Target, the hydrogenase maturation nickel metallochaperone HypA from the Parcubacteria group: MHDLHAADLILKLVLSKANENKLLAVKKIVLELGSVIEHGAAINPDNLAFNIKLLARSTPARNAEIVIKPAAGNSWKLAEIEGD

Starting nanobody: QVQLVESGGGLVQAGGSLRLACIASGRTSSLSKMAWFRQAPGKEREFVAAIVWEIDSTYYGESVKGRFTISRDNAKNTVYLQMNRLKPEDTAVYFCAAGDGENLGLYNPENYEFWGQGTQVTVSS

Structure prediction before any mutation:
Amino acid sequence: MHDLHAADLILKLVLSKANENKLLAVKKIVLELGSVIEHGAAINPDNLAFNIKLLARSTPARNAEIVIKPAAGNSWKLAEIEGD
Amino acid sequence: QVQLVESGGGLVQAGGSLRLACIASGRTSSLSKMAWFRQAPGKEREFVAAIVWEIDSTYYGESVKGRFTISRDNAKNTVYLQMNRLKPEDTAVYFCAAGDGENLGLYNPENYEFWGQGTQVTVSS
Repeated sequence: MHDLHAADLILKLVLSKANENKLLAVKKIVLELGSVIEHGAAINPDNLAFNIKLLARSTPARNAEIVIKPAAGNSWKLAEIEGD
Repeated sequence: QVQLVESGGGLVQAGGSLRLACIASGRTSSLSKMAWFRQAPGKEREFVAAIVWEIDSTYYGESVKGRFTISRDNAKNTVYLQMNRLKPEDTAVYFCAAGDGENLGLYNPENYEFWGQGTQVTVSS
């Protein structure tokens, strides 16, 4: 499931960045998402956000707002995290 | 500015194993990921495996999952592909690829800026 792989990667990077910045909670995650094609299908932004929230439930990111902005190309990136 | 050199390809009988190595040199400090792709005659380049540096996570194509293992040696900027239980369908030129910066895509060749010249793997029946 390509959306689950992307969600897992994003969450791991979010948690890594949160730890580096000594955030006790992550309040906001901003992603830039282009037309990412995995095995012939584009990643659906709503499914991606749902899967990140699901994986995050037992982490400091459990209550984070997830914002997905369109991007050019067939790639994606973690643009920003905010928290306390 | 990054050079990738593959080694370890060759001829092997079905069911056998090979270990590929890819050595990165040059401005390697900005690399965020490395991957293996393969291209069989008449086919498009296919994703095989990737490793993401910061989180040490590995990802595999469906056709190789459970048989191939990607790993790295941080001290030498080297990535390996251990290929077990090889099948004739694994016959291809195997390319090492590397990417930098903020692009986190793994599965599309366009997500990688640096490429090796490739090493031939031939699996005989």

The site spans helical target residues from His5 to Glu20, strand residues including Trp76 and Lys77, and neighbouring loops. Numbering is sequential along each chain. All structures and binding changes here are computed, with nothing measured at the bench. Each design is compared with the parent sequence, the best so far, initially a nanobody with no reliable pose.

## Design 1

What does isoleucine in place of Gly105, in the binder's CDR3, do?

Prediction: Binding is expected to weaken. Neither version docks convincingly, so contacts offer no explanation.

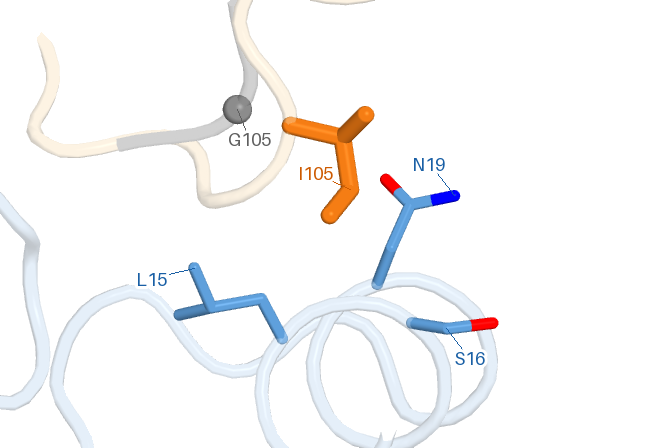
Isoleucine in place of Gly105 (old side chain gray, new orange, target blue), with the old binder overlaid on the new pose by target Leu15, Ser16 and Asn19. In every panel, a dashed line is a polar contact in that particular model; the description keeps to bonds found in a majority of the models.

## Design 2

What about phenylalanine in place of Leu104, in CDR3?

Prediction: The edit is predicted to improve binding greatly. A defined pose emerges, with Phe104 against target Leu9, Leu13 and Trp76 and its backbone hydrogen-bonded to Trp76's. The broad ring probably suits this hydrophobic patch between helix and strand. This becomes the parent sequence.

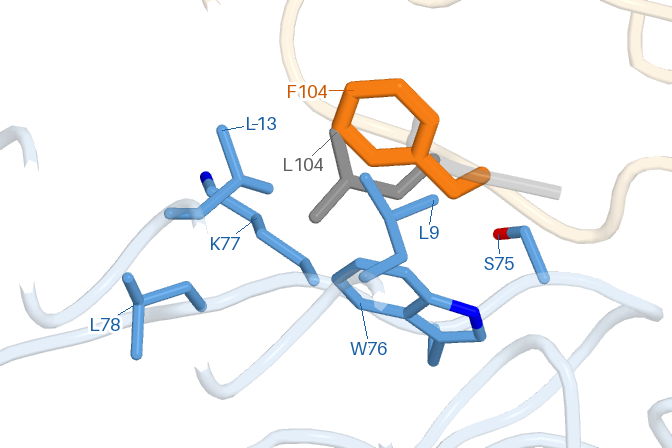
Phenylalanine in place of Leu104, with target Leu9, Leu13 and Trp76.

## Design 3

How does tryptophan in place of Asn103, in CDR3, fare?

Prediction: It is predicted to impair binding severely. Asn103 touches and hydrogen-bonds to target Ser75, whereas the variant has no dependable pose, leaving the cause unclear.

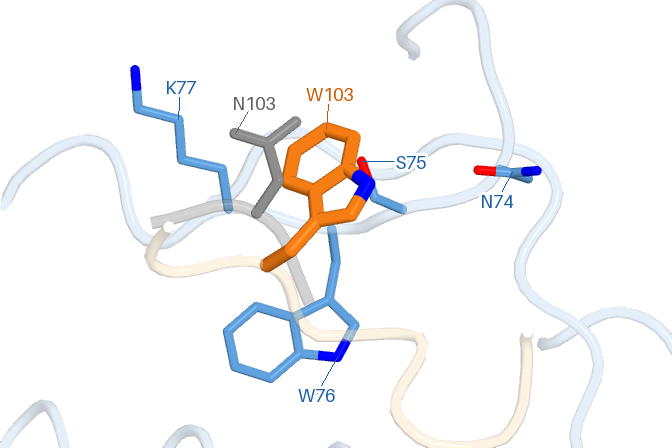
Tryptophan in place of Asn103, overlaid on the parent's pose by target Ser75, Trp76 and Lys77.

## Design 4

And serine in place of Asn103?

Prediction: Modelled binding declines. Serine only grazes target Ser75 and Trp76, and may be too short to keep asparagine's hydrogen bond.

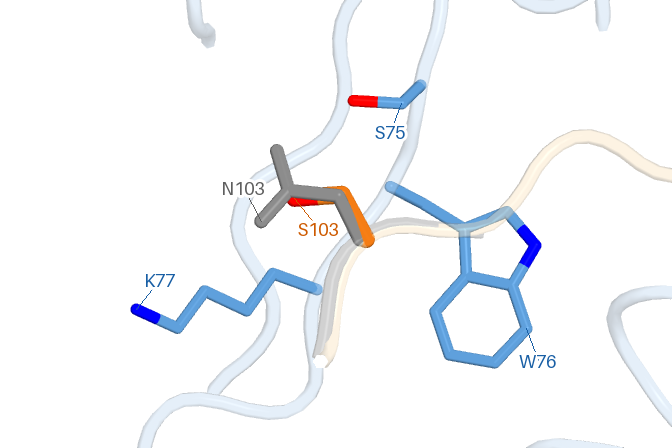
Serine in place of Asn103, with target Ser75, Trp76 and Lys77.

## Design 5

What follows from valine in place of Ile55, in CDR2?

Prediction: This is predicted to improve binding. Valine keeps isoleucine's contacts with target Lys12 and Leu13 but gives up Leu9, as does binder Leu106. Binder Glu54 now reaches Leu13 and Ser57 reaches Lys12, so the smaller side chain may let CDR2 settle against the helix. Val55 is carried forward.

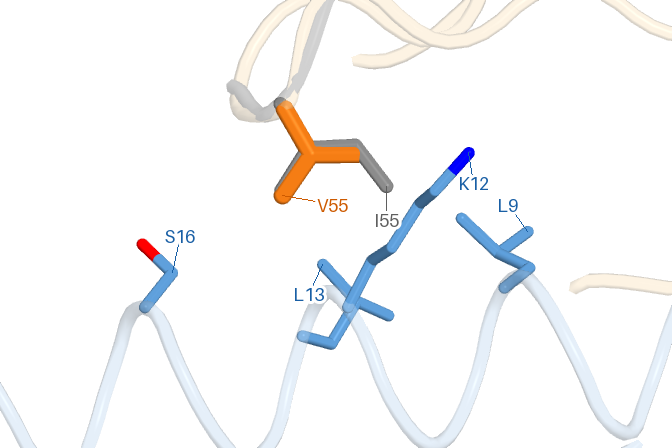
Valine in place of Ile55, with target Leu9, Lys12 and Leu13.

## Design 6

Does alanine in place of Ser32, in CDR1, matter?

Prediction: It is predicted to impair binding. Neither residue consistently touches the target, so the contacts do not say why.

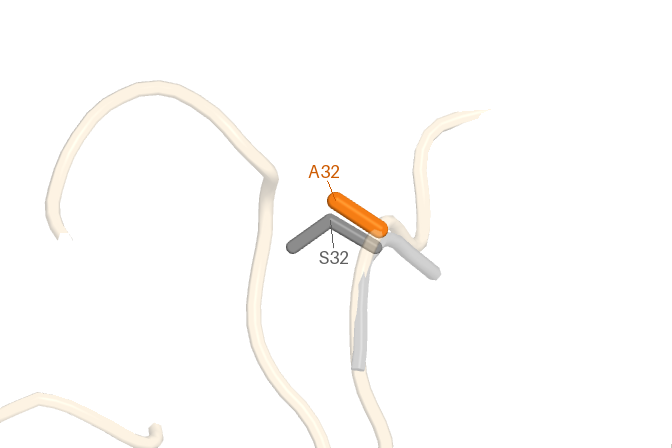
Alanine in place of Ser32, with no target residue close enough to draw.

## Design 7

What if CDR3 takes both tryptophan in place of Asn103 and serine in place of Gly105?

Prediction: Together they are predicted to improve binding. Trp103 trades asparagine's hydrogen bond to target Ser75 for broad contact with Glu32, Ala71, Ser75, Trp76 and Lys77. Where glycine only brushed Val36 and Trp76, Ser105 rests on Ser75 and hydrogen-bonds to the Asn74 backbone. Binder Asn111 loses its bond to that backbone, while Tyr107 gains one to target His5.

Tryptophan alone fared badly in design 3, so it seems to depend on its surroundings, perhaps Ser105 or Val55. Neither edit earns separate credit, and both enter the parent sequence.

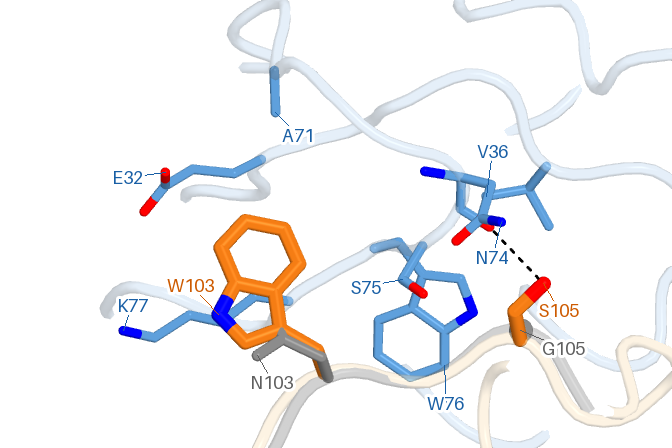
Tryptophan in place of Asn103 and serine in place of Gly105, with target Glu32, Ala71 and Asn74 through Lys77.

## Design 8

What does aspartate in place of Ser57, in CDR2, do?

Prediction: Predicted binding falls sharply. Aspartate keeps serine's contact with target Lys12 and adds a salt bridge to it, but sits near the negative Asp8, against which binder Tyr59 no longer packs. Repulsion probably outweighs the new attraction.

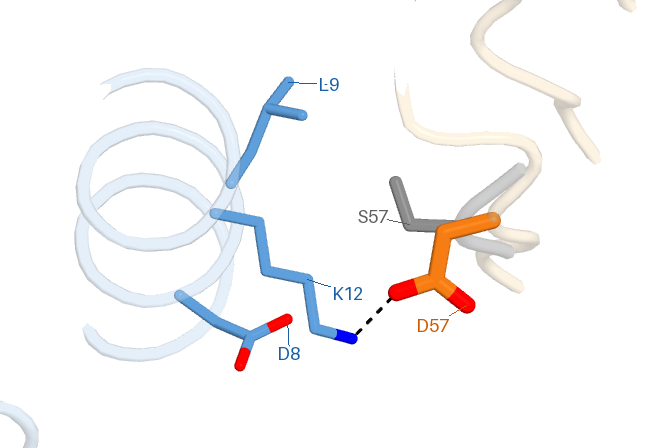
Aspartate in place of Ser57, with target Asp8, Leu9 and Lys12.

## Design 9

How about lysine in place of Phe104?

Prediction: A large loss of binding is predicted. The parent's ring lies against target Leu9 and Trp76, but with lysine no clear pose forms. A charged, flexible chain likely suits that oily patch poorly.

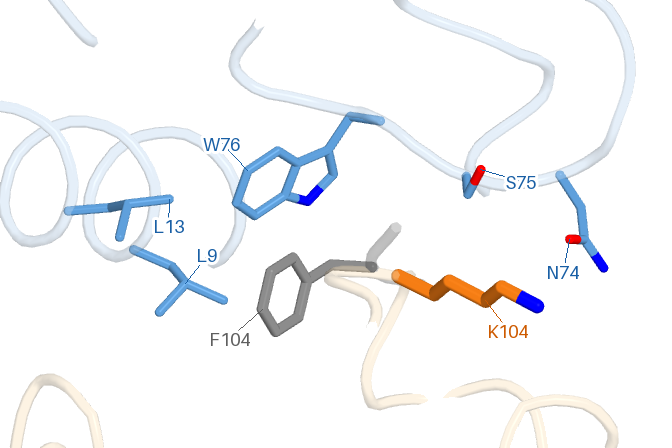
Lysine in place of Phe104, with target Leu9, Leu13 and Trp76.

## Design 10

What comes of threonine in place of Ser105?

Prediction: It is predicted to impair binding greatly. Threonine touches target Val36 and hydrogen-bonds to Ser75, but loses serine's bond to the Asn74 backbone. Farther off, binder Tyr59 stops packing against target His5 and Asp8. The extra methyl may shift the whole binder, at a cost the new contacts do not repay.

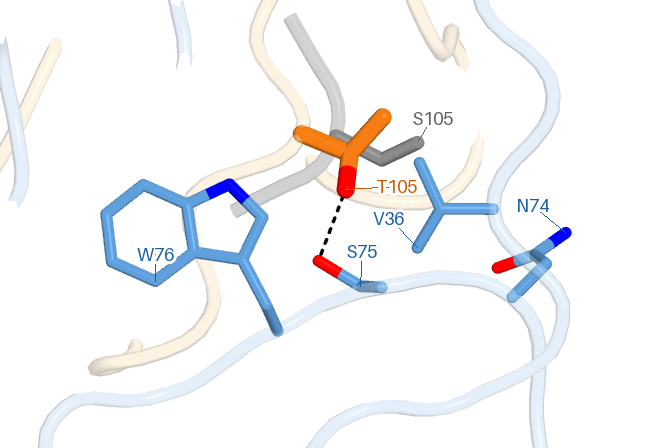
Threonine in place of Ser105, with target Val36, Asn74 and Ser75.

## Design 11

What happens with methionine in place of Val52, in CDR2?

Prediction: Binding is expected to weaken considerably. Both residues touch target Leu9, so the contacts leave this unexplained, though the longer chain may fit less snugly.

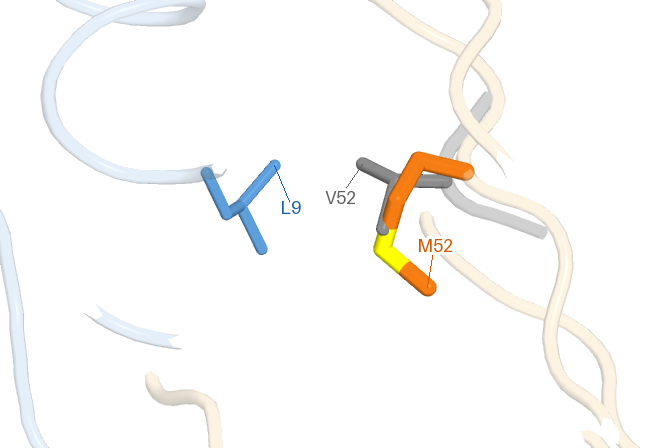
Methionine in place of Val52, with target Leu9.

## Design 12

And phenylalanine in place of Tyr59, in CDR2?

Prediction: This is predicted to impair binding heavily. Tyrosine lies against target His5, Asp8 and Leu9, hydrogen-bonding to Asp8 and the Leu9 backbone. Phenylalanine retains His5 and Leu9 but loses both bonds, suggesting that the hydroxyl is an anchor.

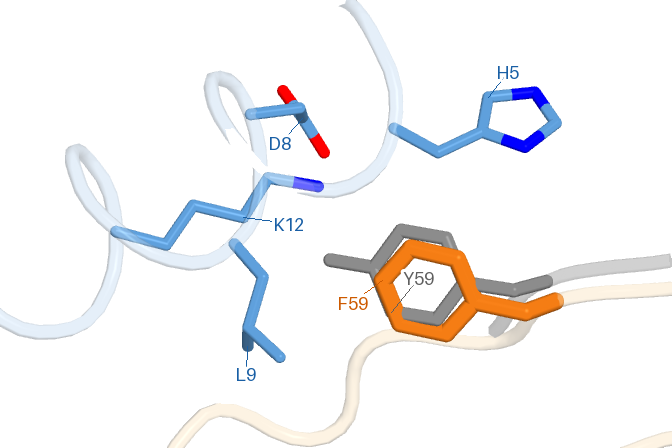
Phenylalanine in place of Tyr59, with target His5, Asp8 and Leu9.

## Design 13

How does CDR3 take leucine in place of Glu102 with arginine in place of Asn108?

Prediction: The pair is predicted to impair binding greatly. In the parent, Glu102 lies against target Lys77 and Asn108 skims Asn74; the variant's pose is uncertain. Losing an acid beside lysine could matter, but the edits cannot be separated.

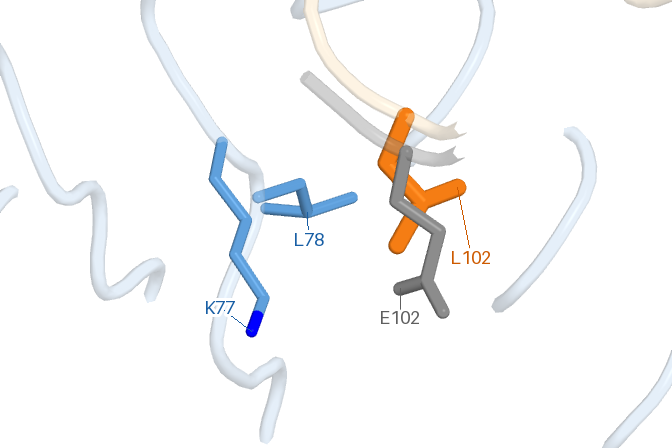
Leucine in place of Glu102, with target Lys77 and Leu78.

## Design 14

What about isoleucine in place of Val52 with lysine in place of Tyr59?

Prediction: Computed binding drops steeply. No trustworthy pose remains to replace valine's contact with target Leu9 or tyrosine's packing and hydrogen bonds. Losing tyrosine could suffice, given design 12, but isoleucine's share is unknown.

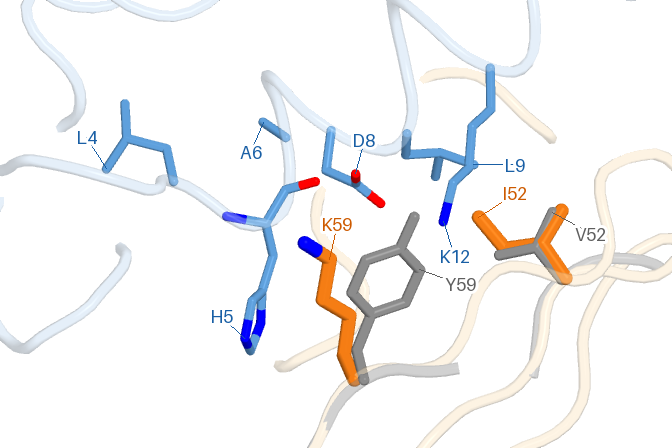
Isoleucine in place of Val52 and lysine in place of Tyr59, overlaid on the parent's pose by target His5, Asp8 and Leu9.

## Design 15

What results from asparagine in place of Trp103 with leucine in place of Phe104?

Prediction: Restoring these starting residues is predicted to impair binding severely. Tryptophan's broad contact shrinks to a glancing touch on target Ser75. Leucine meets Leu13 and Trp76 but lacks phenylalanine's Leu9 contact and backbone bond to Trp76. Binder Ser105 also switches from the Asn74 backbone to Trp76's. The rings probably seat CDR3, though their contributions are not separated here.

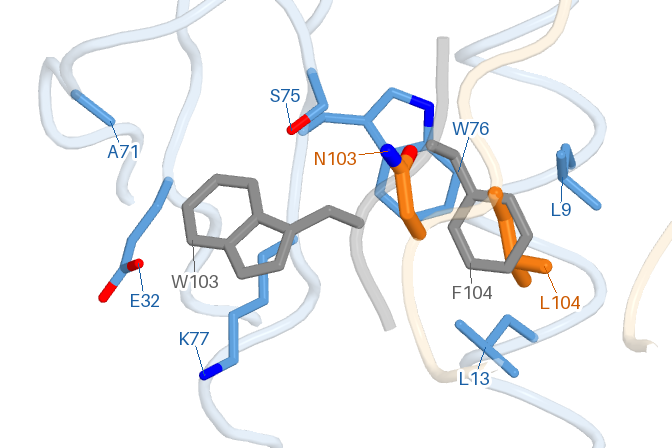
Asparagine in place of Trp103 and leucine in place of Phe104, with target Leu9, Leu13, Ser75 and Trp76.

## Design 16

What does histidine in place of Tyr59 do?

Prediction: Much weaker binding is predicted. Histidine keeps only the contact with target Leu9, and binder Tyr107 loses hold of target His5. Although polar and aromatic, histidine is probably too short to reproduce tyrosine's hydrogen bonds.

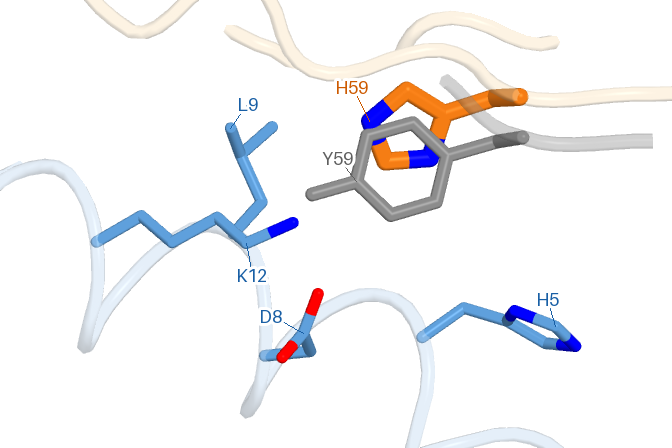
Histidine in place of Tyr59, with target His5, Asp8 and Leu9.

## What the target wants

Design 7 is the best overall, carrying Val55, Trp103, Phe104 and Ser105, with a confidently modelled interface and far better predicted binding than the start.

Its sequence: QVQLVESGGGLVQAGGSLRLACIASGRTSSLSKMAWFRQAPGKEREFVAAIVWEVDSTYYGESVKGRFTISRDNAKNTVYLQMNRLKPEDTAVYFCAAGDGEWFSLYNPENYEFWGQGTQVTVSS

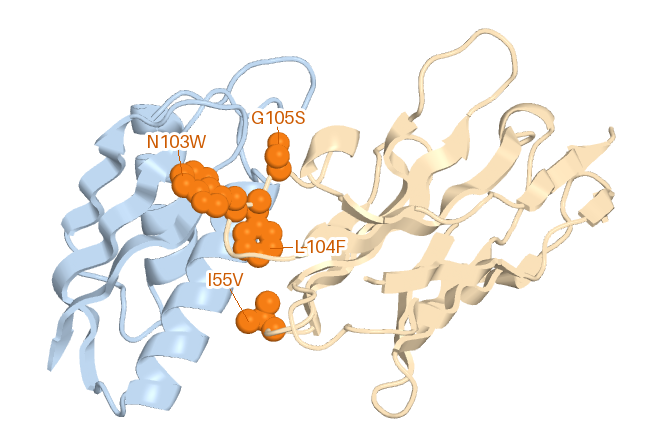
The final complex, target pale blue and binder pale orange, with side chains that differ from the start as orange spheres.

Along the target's helix, the predictions favor compact valines at binder positions 52 and 55, against Leu9 and Lys12/Leu13 respectively, a neutral serine at 57, and tyrosine at 59 to hydrogen-bond with Asp8 and the Leu9 backbone.

In CDR3, they favor phenylalanine at 104 between target Leu9 and Trp76, and tryptophan at 103 across the strands, paired with a small serine at 105 that bonds to the Asn74 backbone. Binder Glu54, Glu102, Tyr107 and Glu110 add contacts with target Ser16, Lys77, His5 and Asn74 respectively, though none is tested alone.

The predictions argue against negative charge at 57, lysine at 104, methionine at 52, branched side chains at 105, and any tested replacement for Tyr59.